# Substitutions in a minibinder against a Weissella dehydrogenase

Target sequence: MKAAIIKNFGDKTELQVVSDYPAPSINDDQVLVAISATSVNPIDYKARQGLLSGRFQWQFPVVLGWDVAGEIIAIGKNVTDFSIGQRVFARPANDVTGRFGSYAEFMAVDTNQLAKIPDNLTDSEAAAVPLAGETALQMLRALQIGPGKKVLIQAGAGGVGIFAIQLAKLMGAQVATTVSGSNIALVQQLGADIAIDYHKHAIQDTLSDYDAVLDTIGDIDGGMDILSSGGRLITISASLSPEQTQRAQNEAKIIATGWLQPNGQDLQQLADYIANDQLKIIIDSQYPLTTSGIQAAHARIESHHARGKIIINL

Starting binder sequence: MLTPDDVAEDLGLDEYFPNYDYLVDIKEQSFDPENNEYIAIADVVKYEKGGDPPDPDDQHWNWVLPIPKK

The predicted pose of the binder on its target:
């Protein structure tokens, strides 16, 4: 099958599309998806760089990718909730071997990670949703977002940020976000109550006594500056330092690293919001699954200037 | 002394993650008598309800939180 592989850790030039990669097999609890689209996420280039090598026993060649949208073409014998020909999407679980990611024509996916693509969504748009949407949903739940809460979402025009703003508004929060000045109109359209141009203002100039921070940029100390005592910060882009741990203890603030657990029920909730026109999809750019296309997609996400999701069309 | 259940209650895991099971591992705790609070560092793993827990050294949340003594 066609797949984008890496044979070593390195920069984006390690990504090469081959046409003769082995297709995955399915077990009794899986489906085989003919992939129409995948997306690029920060974890993809971090993995390519070897930054996750301590958590996986990868055997090169590796196929990356943790977003899938497409059509079911085979089902395992225990599969009862899905049928051949259904349009589905998922954030697939991490493959500990790294051989069968979503940068490919086919993927084996566990049914507990699947949801059905709503009829009003294209496959390219559907590929934008699973990893970033489920991350936003789960982090906001962990932040205990609800009516009357004040939340800061860092990098509101980013892949997670576009979902987090809208989901926090659906949960009844007041939403502040940080963006470049060119993206103020976008995040306001998504429901941000306060949009801060981070080139012009520090968040401390405008914000104080917040209930929650979703940190997507690694500014844990800046996030803690605006929290009230008992306020919560989750970072998805950094580790907690000993100094930050001690500060959180001294200031009686709750801080955590967040980690996405793939969940088909969470994704189905996102699908239902989309089906009801309550959650908008923002696509930054689209690339073909070619060597030049996948390398350009990785260059785009590594620039940190993408607004919304970066799609790979098969 | 805090238990795994005290951390899970304070985090609201049953309310906010009702479709999950979890493991809570308290790495460190201390008691602040001035504020009548525990200060805890805890790892939380959440996984599919009724499933097998993943490797707790892998996909986990590192929490730093104060918990009032009840």
């Amino acid at each position: 099958m066609k797949a984008a592989i890496i044979k070593n850790f390195g920069d984006k030039t390690e990504l090469q599309v081959v046409s003769d990669y082995p297709a995955p097999s399915i077990n009794d609890d899986q489906v085989l998806v003919a992939i129409s689209a995948t997306s690029v996420n920060p974890i993809d280039y971090k993995a390519r760089q070897g930054l996750l090598s301590g958590r996986f026993q990868w055997q090169f060649p590796v196929v990356l990718g943790w977003d899938v949208a497409g059509e079911i073409i085979a089902i395992g014998k225990n599969v009862t909730d899905f049928s051949i020909g259904q349009r589905v999407f998922a954030r697939p679980a991490n493959d500990v071997t790294g051989r069968f990611g979503s940068y490919a024509e086919f993927m084996a996916v566990d049914t507990n990670q699947l949801a059905k693509i709503p009829d009003n969504l294209t496959d390219s748009e559907a590929a934008a949703v699973p990893l970033a949407g489920e991350t936003a949903l789960q982090m906001l739940r962990a932040l205990q977002i609800g009516p009357g809460k004040k939340v800061l979402i860092q990098a509101g025009a980013g892949g997670v940020g576009i979902f987090a703003i809208q989901l926090a508004k659906l949960m009844g929060a007041q939403v502040a976000t940080t963006v470049s000045g060119s993206n103020i109109a976008l995040v306001q359209q998504l429901g941000a109550d306060i949009a801060i141009d981070y080139h012009k203002h520090a968040i401390q100039d405008t914000l104080s006594d917040y209930d929650a921070v979703l940190d997507t940029i690694g500014d844990i100390d800046g996030g803690m500056d605006i929290l009230s005592s008992g306020g919560r910060l989750i970072t998805i882009s950094a580790s907690l330092s000993p100094e930050q741990t001690q500060r959180a203890q001294n200031e009686a603030k709750i801080i955590a690293t967040g980690w996405l657990q793939p969940n088909g029920q969470d994704l189905q909730q996102l699908a239902d919001y989309i089906a009801n026109d309550q959650l908008k999809i923002i696509i930054d750019s689209q690339y073909p699954l070619t060597t030049s296309g996948i390398q350009a997609a990785h260059a785009r996400i590594e620039s940190h200037h993408a607004r919304g999701k970066i799609i790979i069309n098969l | 002394m805090l238990t795994p259940d005290d951390v899970a209650e304070d985090l609201g895991l049953d309310e906010y993650f009702p479709n999950y099971d979890y493991l809570v591992d308290i790495k460190e705790q201390s008691f602040d008598p001035e504020n009548n609070e525990y200060i805890a560092i805890a790892d939380v793993v959440k996984y599919e309800k009724g499933g097998d827990p993943p490797d707790p050294d892998d996909q986990h949340w590192n929490w730093v939180l104060p918990i009032p003594k009840k």

The target is 2-desacetyl-2-hydroxyethyl bacteriochlorophyllide A dehydrogenase from Weissella, and the binder has 70 residues. All structures and binding effects described here are inferred by computation, not measured.

The binder's third strand pairs with a target strand through backbone hydrogen bonds at I255 and T257. Around this pairing, the target presents a helix bearing Q138, M139, R141 and A142, another bearing T245 and Q249, and a polar stretch from Q261 to D266. Each variant is made from, and compared with, the best design so far, called the reference.

(1) For Y16→Q/W63→V, predicted binding is weakened relative to the starting design. In the reference, binder loop residue Y16 lies against target R141 and Q144, while W63, on the third strand, covers target A142, I234, I254 and A256. Both substitutions replace an aromatic ring with something smaller, which probably costs buried surface. The variant cannot be placed reliably on the target, and the two effects cannot be separated here. Neither substitution is kept.

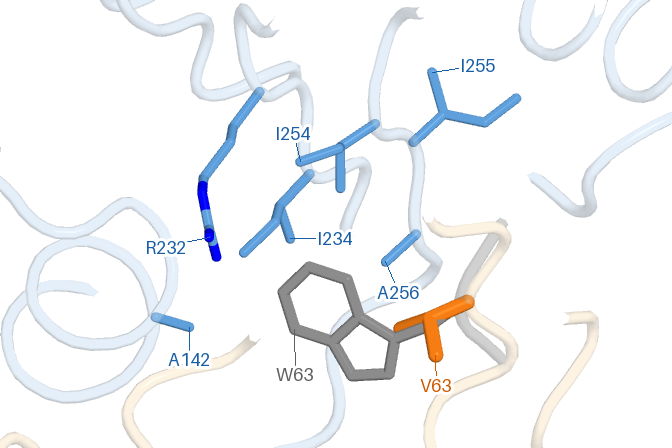
W63→V overlaid on the reference pose, with the old side chain gray, the new one orange, and target residues including A142, I234, I254 and A256 blue. Here and below, any dashes link polar atoms that lie close in one sampled model; the text goes by what most predictions agree on, which may be fewer bonds.

(2) With L11→K/L65→V on the binder, computed binding is down. L11, in the binder's first helix, makes a backbone hydrogen bond to target Q144, and L65, on the third strand, rests on target I254. The variant has no dependable bound model. Introducing a charge in place of leucine or shortening the strand side chain could each be responsible. The reference stands.

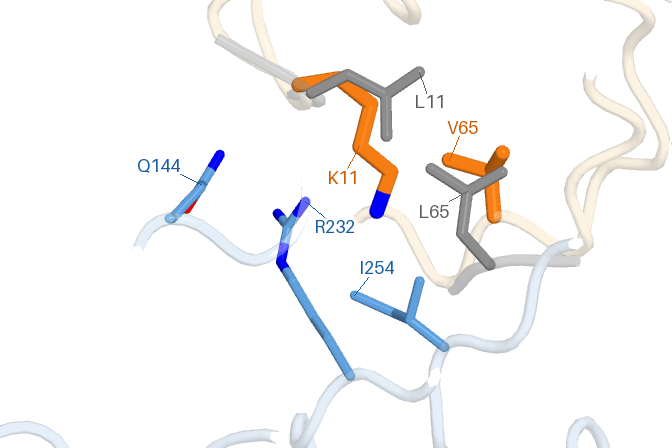
L11→K/L65→V overlaid on the reference pose, beside target Q144, R232 and I254.

(3) According to the structural model, I39→L increases binding. Both residues contact target Q249 from the binder's second strand. The new contacts arise elsewhere, as binder W61 reaches target I234 and binder V64 reaches target Q249. Moving the side-chain branch away from the backbone may let the neighbouring strand settle closer to the target. This variant becomes the reference.

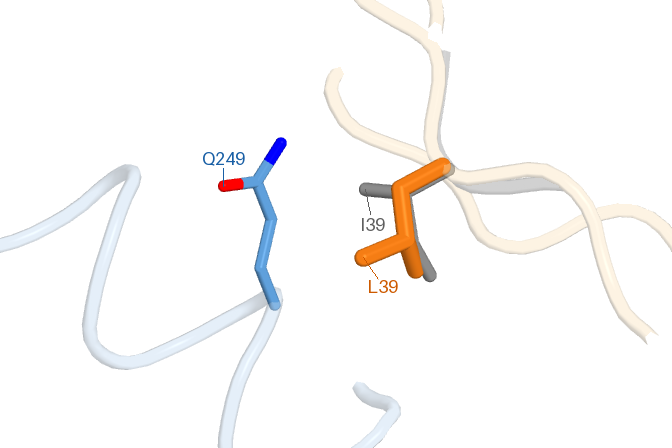
I39→L beside target Q249.

(4) There is reason to expect that W61→F makes binding much weaker. W61, on the third strand, sits among target M139, A142, I234, G258 and W259 and hydrogen-bonds to the backbone of W259. Phenylalanine remains aromatic, but it is smaller and lacks the indole NH, so it probably loses both packing and that bond. Its actual placement is uncertain, and tryptophan is retained.

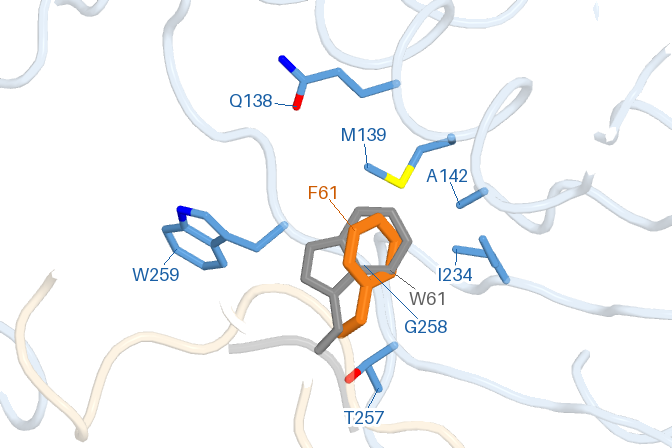
W61→F among target residues including M139, A142, I234, G258 and W259.

(5) The D58→L variant is predicted to leave the binder about as able to bind as before. In the current reference, this loop aspartate rests against target R55. Leucine keeps that contact and adds a backbone hydrogen bond to the same residue. The negative charge therefore seems to offer little net advantage, despite the adjacent arginine. The substitution is not carried forward.

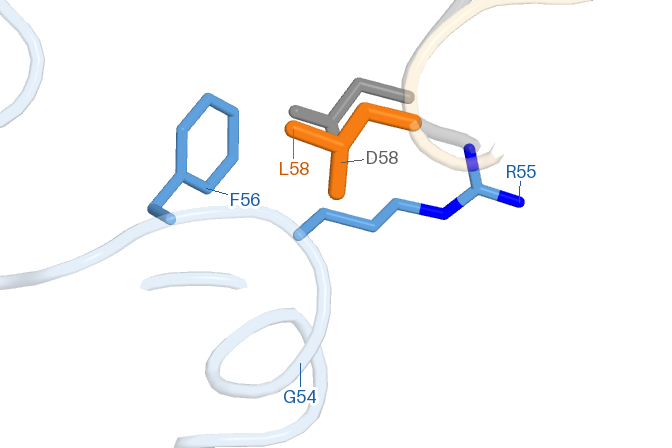
D58→L beside target G54, R55 and F56.

(6) For W63→M, predicted binding is greatly weakened. No reliable pose emerges to show how methionine would meet target A142, I234, I254 and A256. It is hydrophobic, but its thin, flexible chain is unlikely to cover this patch as a broad indole does. A need for size and shape would also fit the loss seen when valine occupies this position in variant 1. W63 stays.

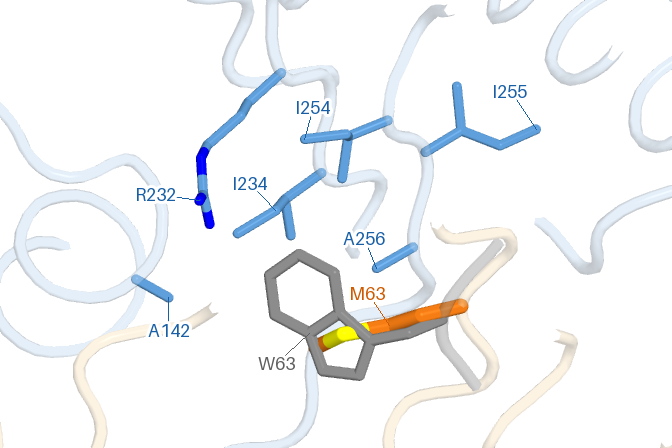
W63→M overlaid on the reference pose, with target residues including A142, I234, I254 and A256.

(7) With Y16→R on the binder, computed binding is sharply down. Tyrosine lies against target R141 and Q144, whereas the arginine variant cannot be positioned with confidence. Loss of the ring is a plausible cause, shared with the glutamine of variant 1, and a positive charge beside target R141 may add repulsion. The reference is unchanged.

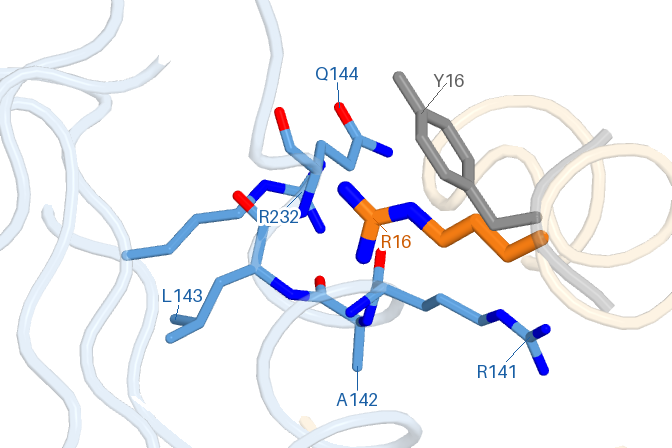
Y16→R overlaid on the reference pose, with target residues including R141, Q144 and R232.

(8) According to the model, D10→F increases binding. In the reference, this aspartate of the first helix only grazes target Q144 and R232. Phenylalanine contacts target I254, and the position regains a backbone hydrogen bond to target R232 seen in the starting design. The ring plausibly extends the nonpolar cover that binder W63 gives to target I254. D10→F joins I39→L in the reference.

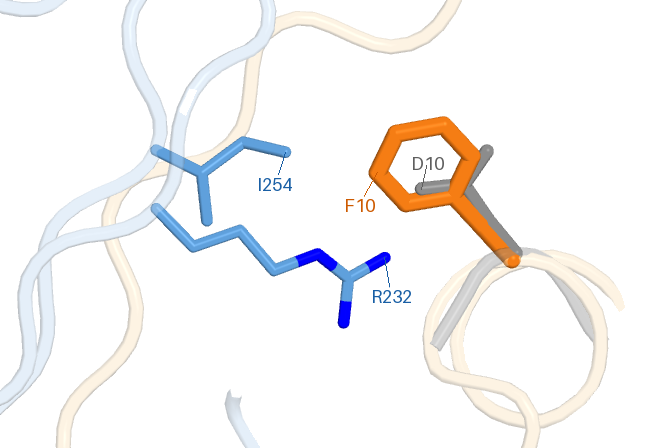
D10→F beside target R232 and I254.

(9) I41→L is expected to make binding neither appreciably stronger nor weaker. I41, on the second strand, leans on target T245, which leucine hardly reaches. Meanwhile, binder N62 gains a hydrogen bond to target T257, and the two changes may offset each other. The exchange favored at position 39 thus brings no benefit here, and I41 is retained.

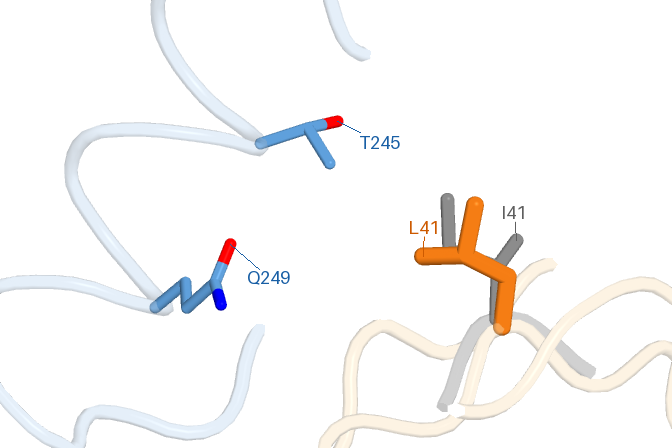
I41→L beside target T245 and Q249.

(10) The Y20→N variant is predicted to leave the binder far less able to bind. From the first strand, Y20 hydrogen-bonds to target Q138 and D266 and lies against Q261, N263 and D266. Asparagine can also form hydrogen bonds, but it is probably too short to span these partners and has no ring to fill the space between them. Its bound arrangement is unresolved, and tyrosine stays.

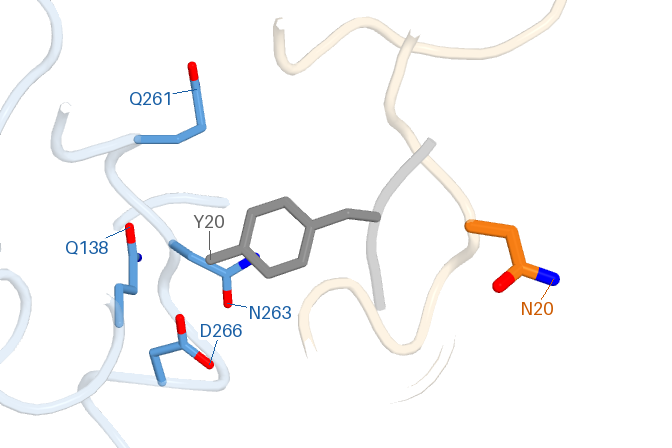
Y20→N overlaid on the reference pose, with target Q138, Q261, N263 and D266.

(11) For E37→R, predicted binding is greatly improved. The glutamate, on the second strand, makes only glancing contact with target A252. Arginine lies against A252 and hydrogen-bonds to the backbone of target Q249 and N250. Carbonyl groups near the end of a helix often lack partners, so a long, positively charged donor probably suits this spot better than an acid does. E37→R is carried forward.

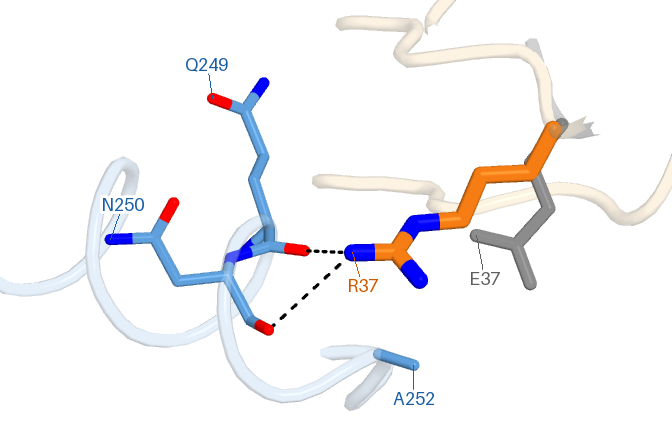
E37→R beside target Q249, N250 and A252.

(12) With K46→L/N62→K on the binder, computed binding is up. On the second strand, K46 of the current reference only brushes target Q261, as does the leucine that replaces it. On the third strand, K62 keeps the backbone hydrogen bonds that N62 makes with target T257. These unchanged contacts do not explain the gain, and neither substitution can be credited alone. Both enter the reference.

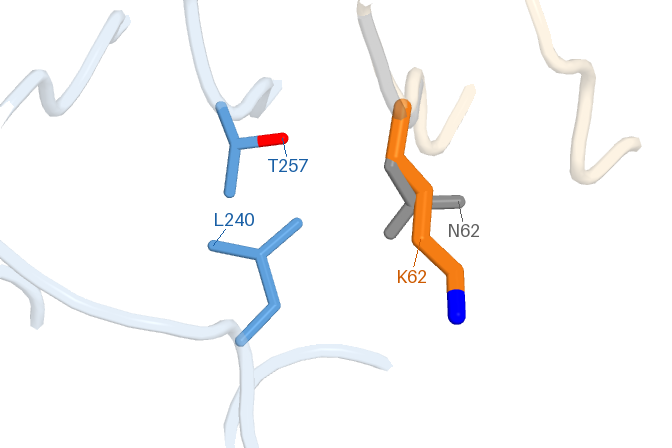
N62→K beside target L240 and T257.

(13) According to the structural model, L46→N leaves binding essentially unaffected. Leucine and asparagine alike make only marginal contact with target Q261. Similar results for a nonpolar and a polar side chain suggest that this position contributes little to the interface. The reference keeps L46.

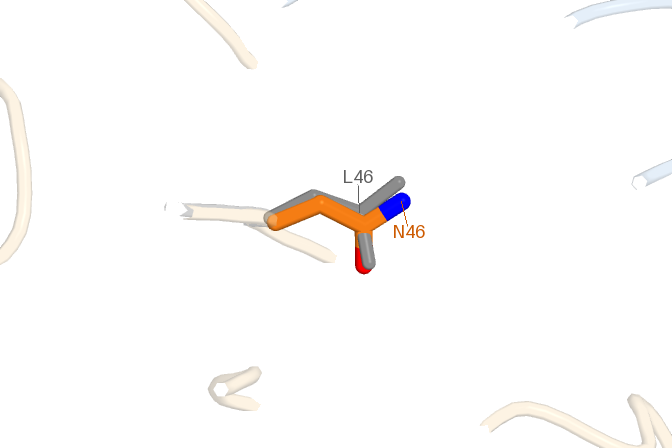
L46→N, with no target residue near enough to be drawn.

(14) There is reason to expect that P66→A leaves binding about as strong as before. P66, on the third strand, touches target A252, K253 and I254. Alanine keeps only the A252 contact, while binder A40 gains a backbone hydrogen bond to target Q249. The lost contacts may be minor, or the new bond may compensate for them. P66 is retained.

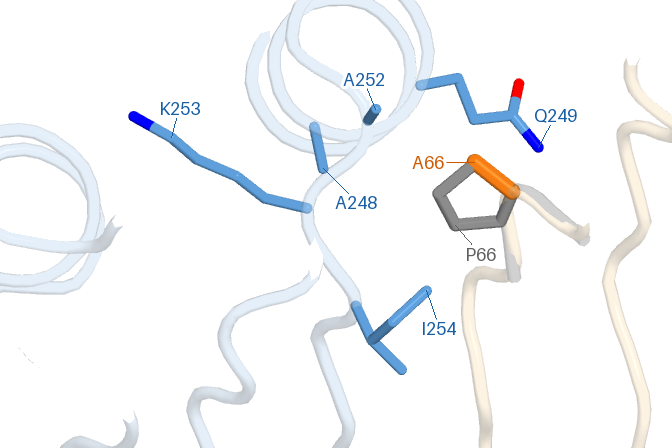
P66→A beside target residues including Q249, A252, K253 and I254.

The best design overall is variant 12, which carries D10→F/E37→R/I39→L/K46→L/N62→K. It is predicted to bind far better than the starting design, and its interface is modelled with confidence.

Final binder sequence: MLTPDDVAEFLGLDEYFPNYDYLVDIKEQSFDPENNRYLAIADVVLYEKGGDPPDPDDQHWKWVLPIPKK

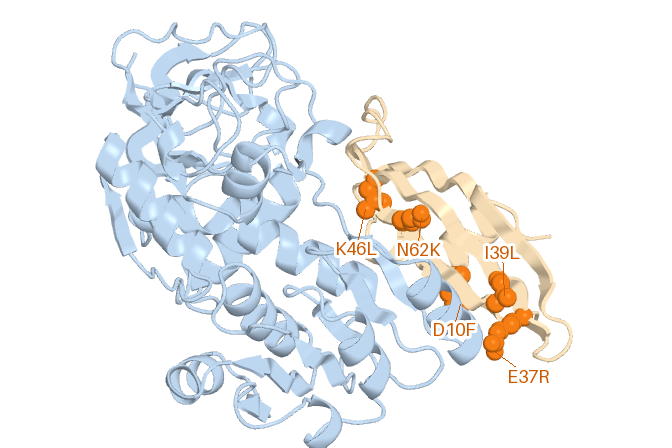
The whole final complex, with the target pale blue, the binder pale orange, and side chains that differ from the start as orange spheres.

Against this target, the predictions favor a binder that pairs its third strand with target I255 and T257 and supports that pairing with large aromatic side chains. Binder W61 supplies packing and a hydrogen bond to the backbone of target W259, while binder W63 covers the nonpolar patch around target I234 and I254. Tyrosine suits binder position 16, against target R141 and Q144, and position 20, where it bridges target Q138 and D266.

Around this core, the predictions favor arginine at binder position 37 to meet the backbone of target Q249 and N250, phenylalanine at 10 to reach target I254, and leucine at 39 against target Q249. Binder L46 and K62 are favored as a pair, for no evident structural reason. Positions 41, 46, 58 and 66 each tolerate the single substitution tested. The changes to avoid are those that shrink either tryptophan or remove the ring of either tyrosine, even when the replacement stays hydrophobic or can still form hydrogen bonds.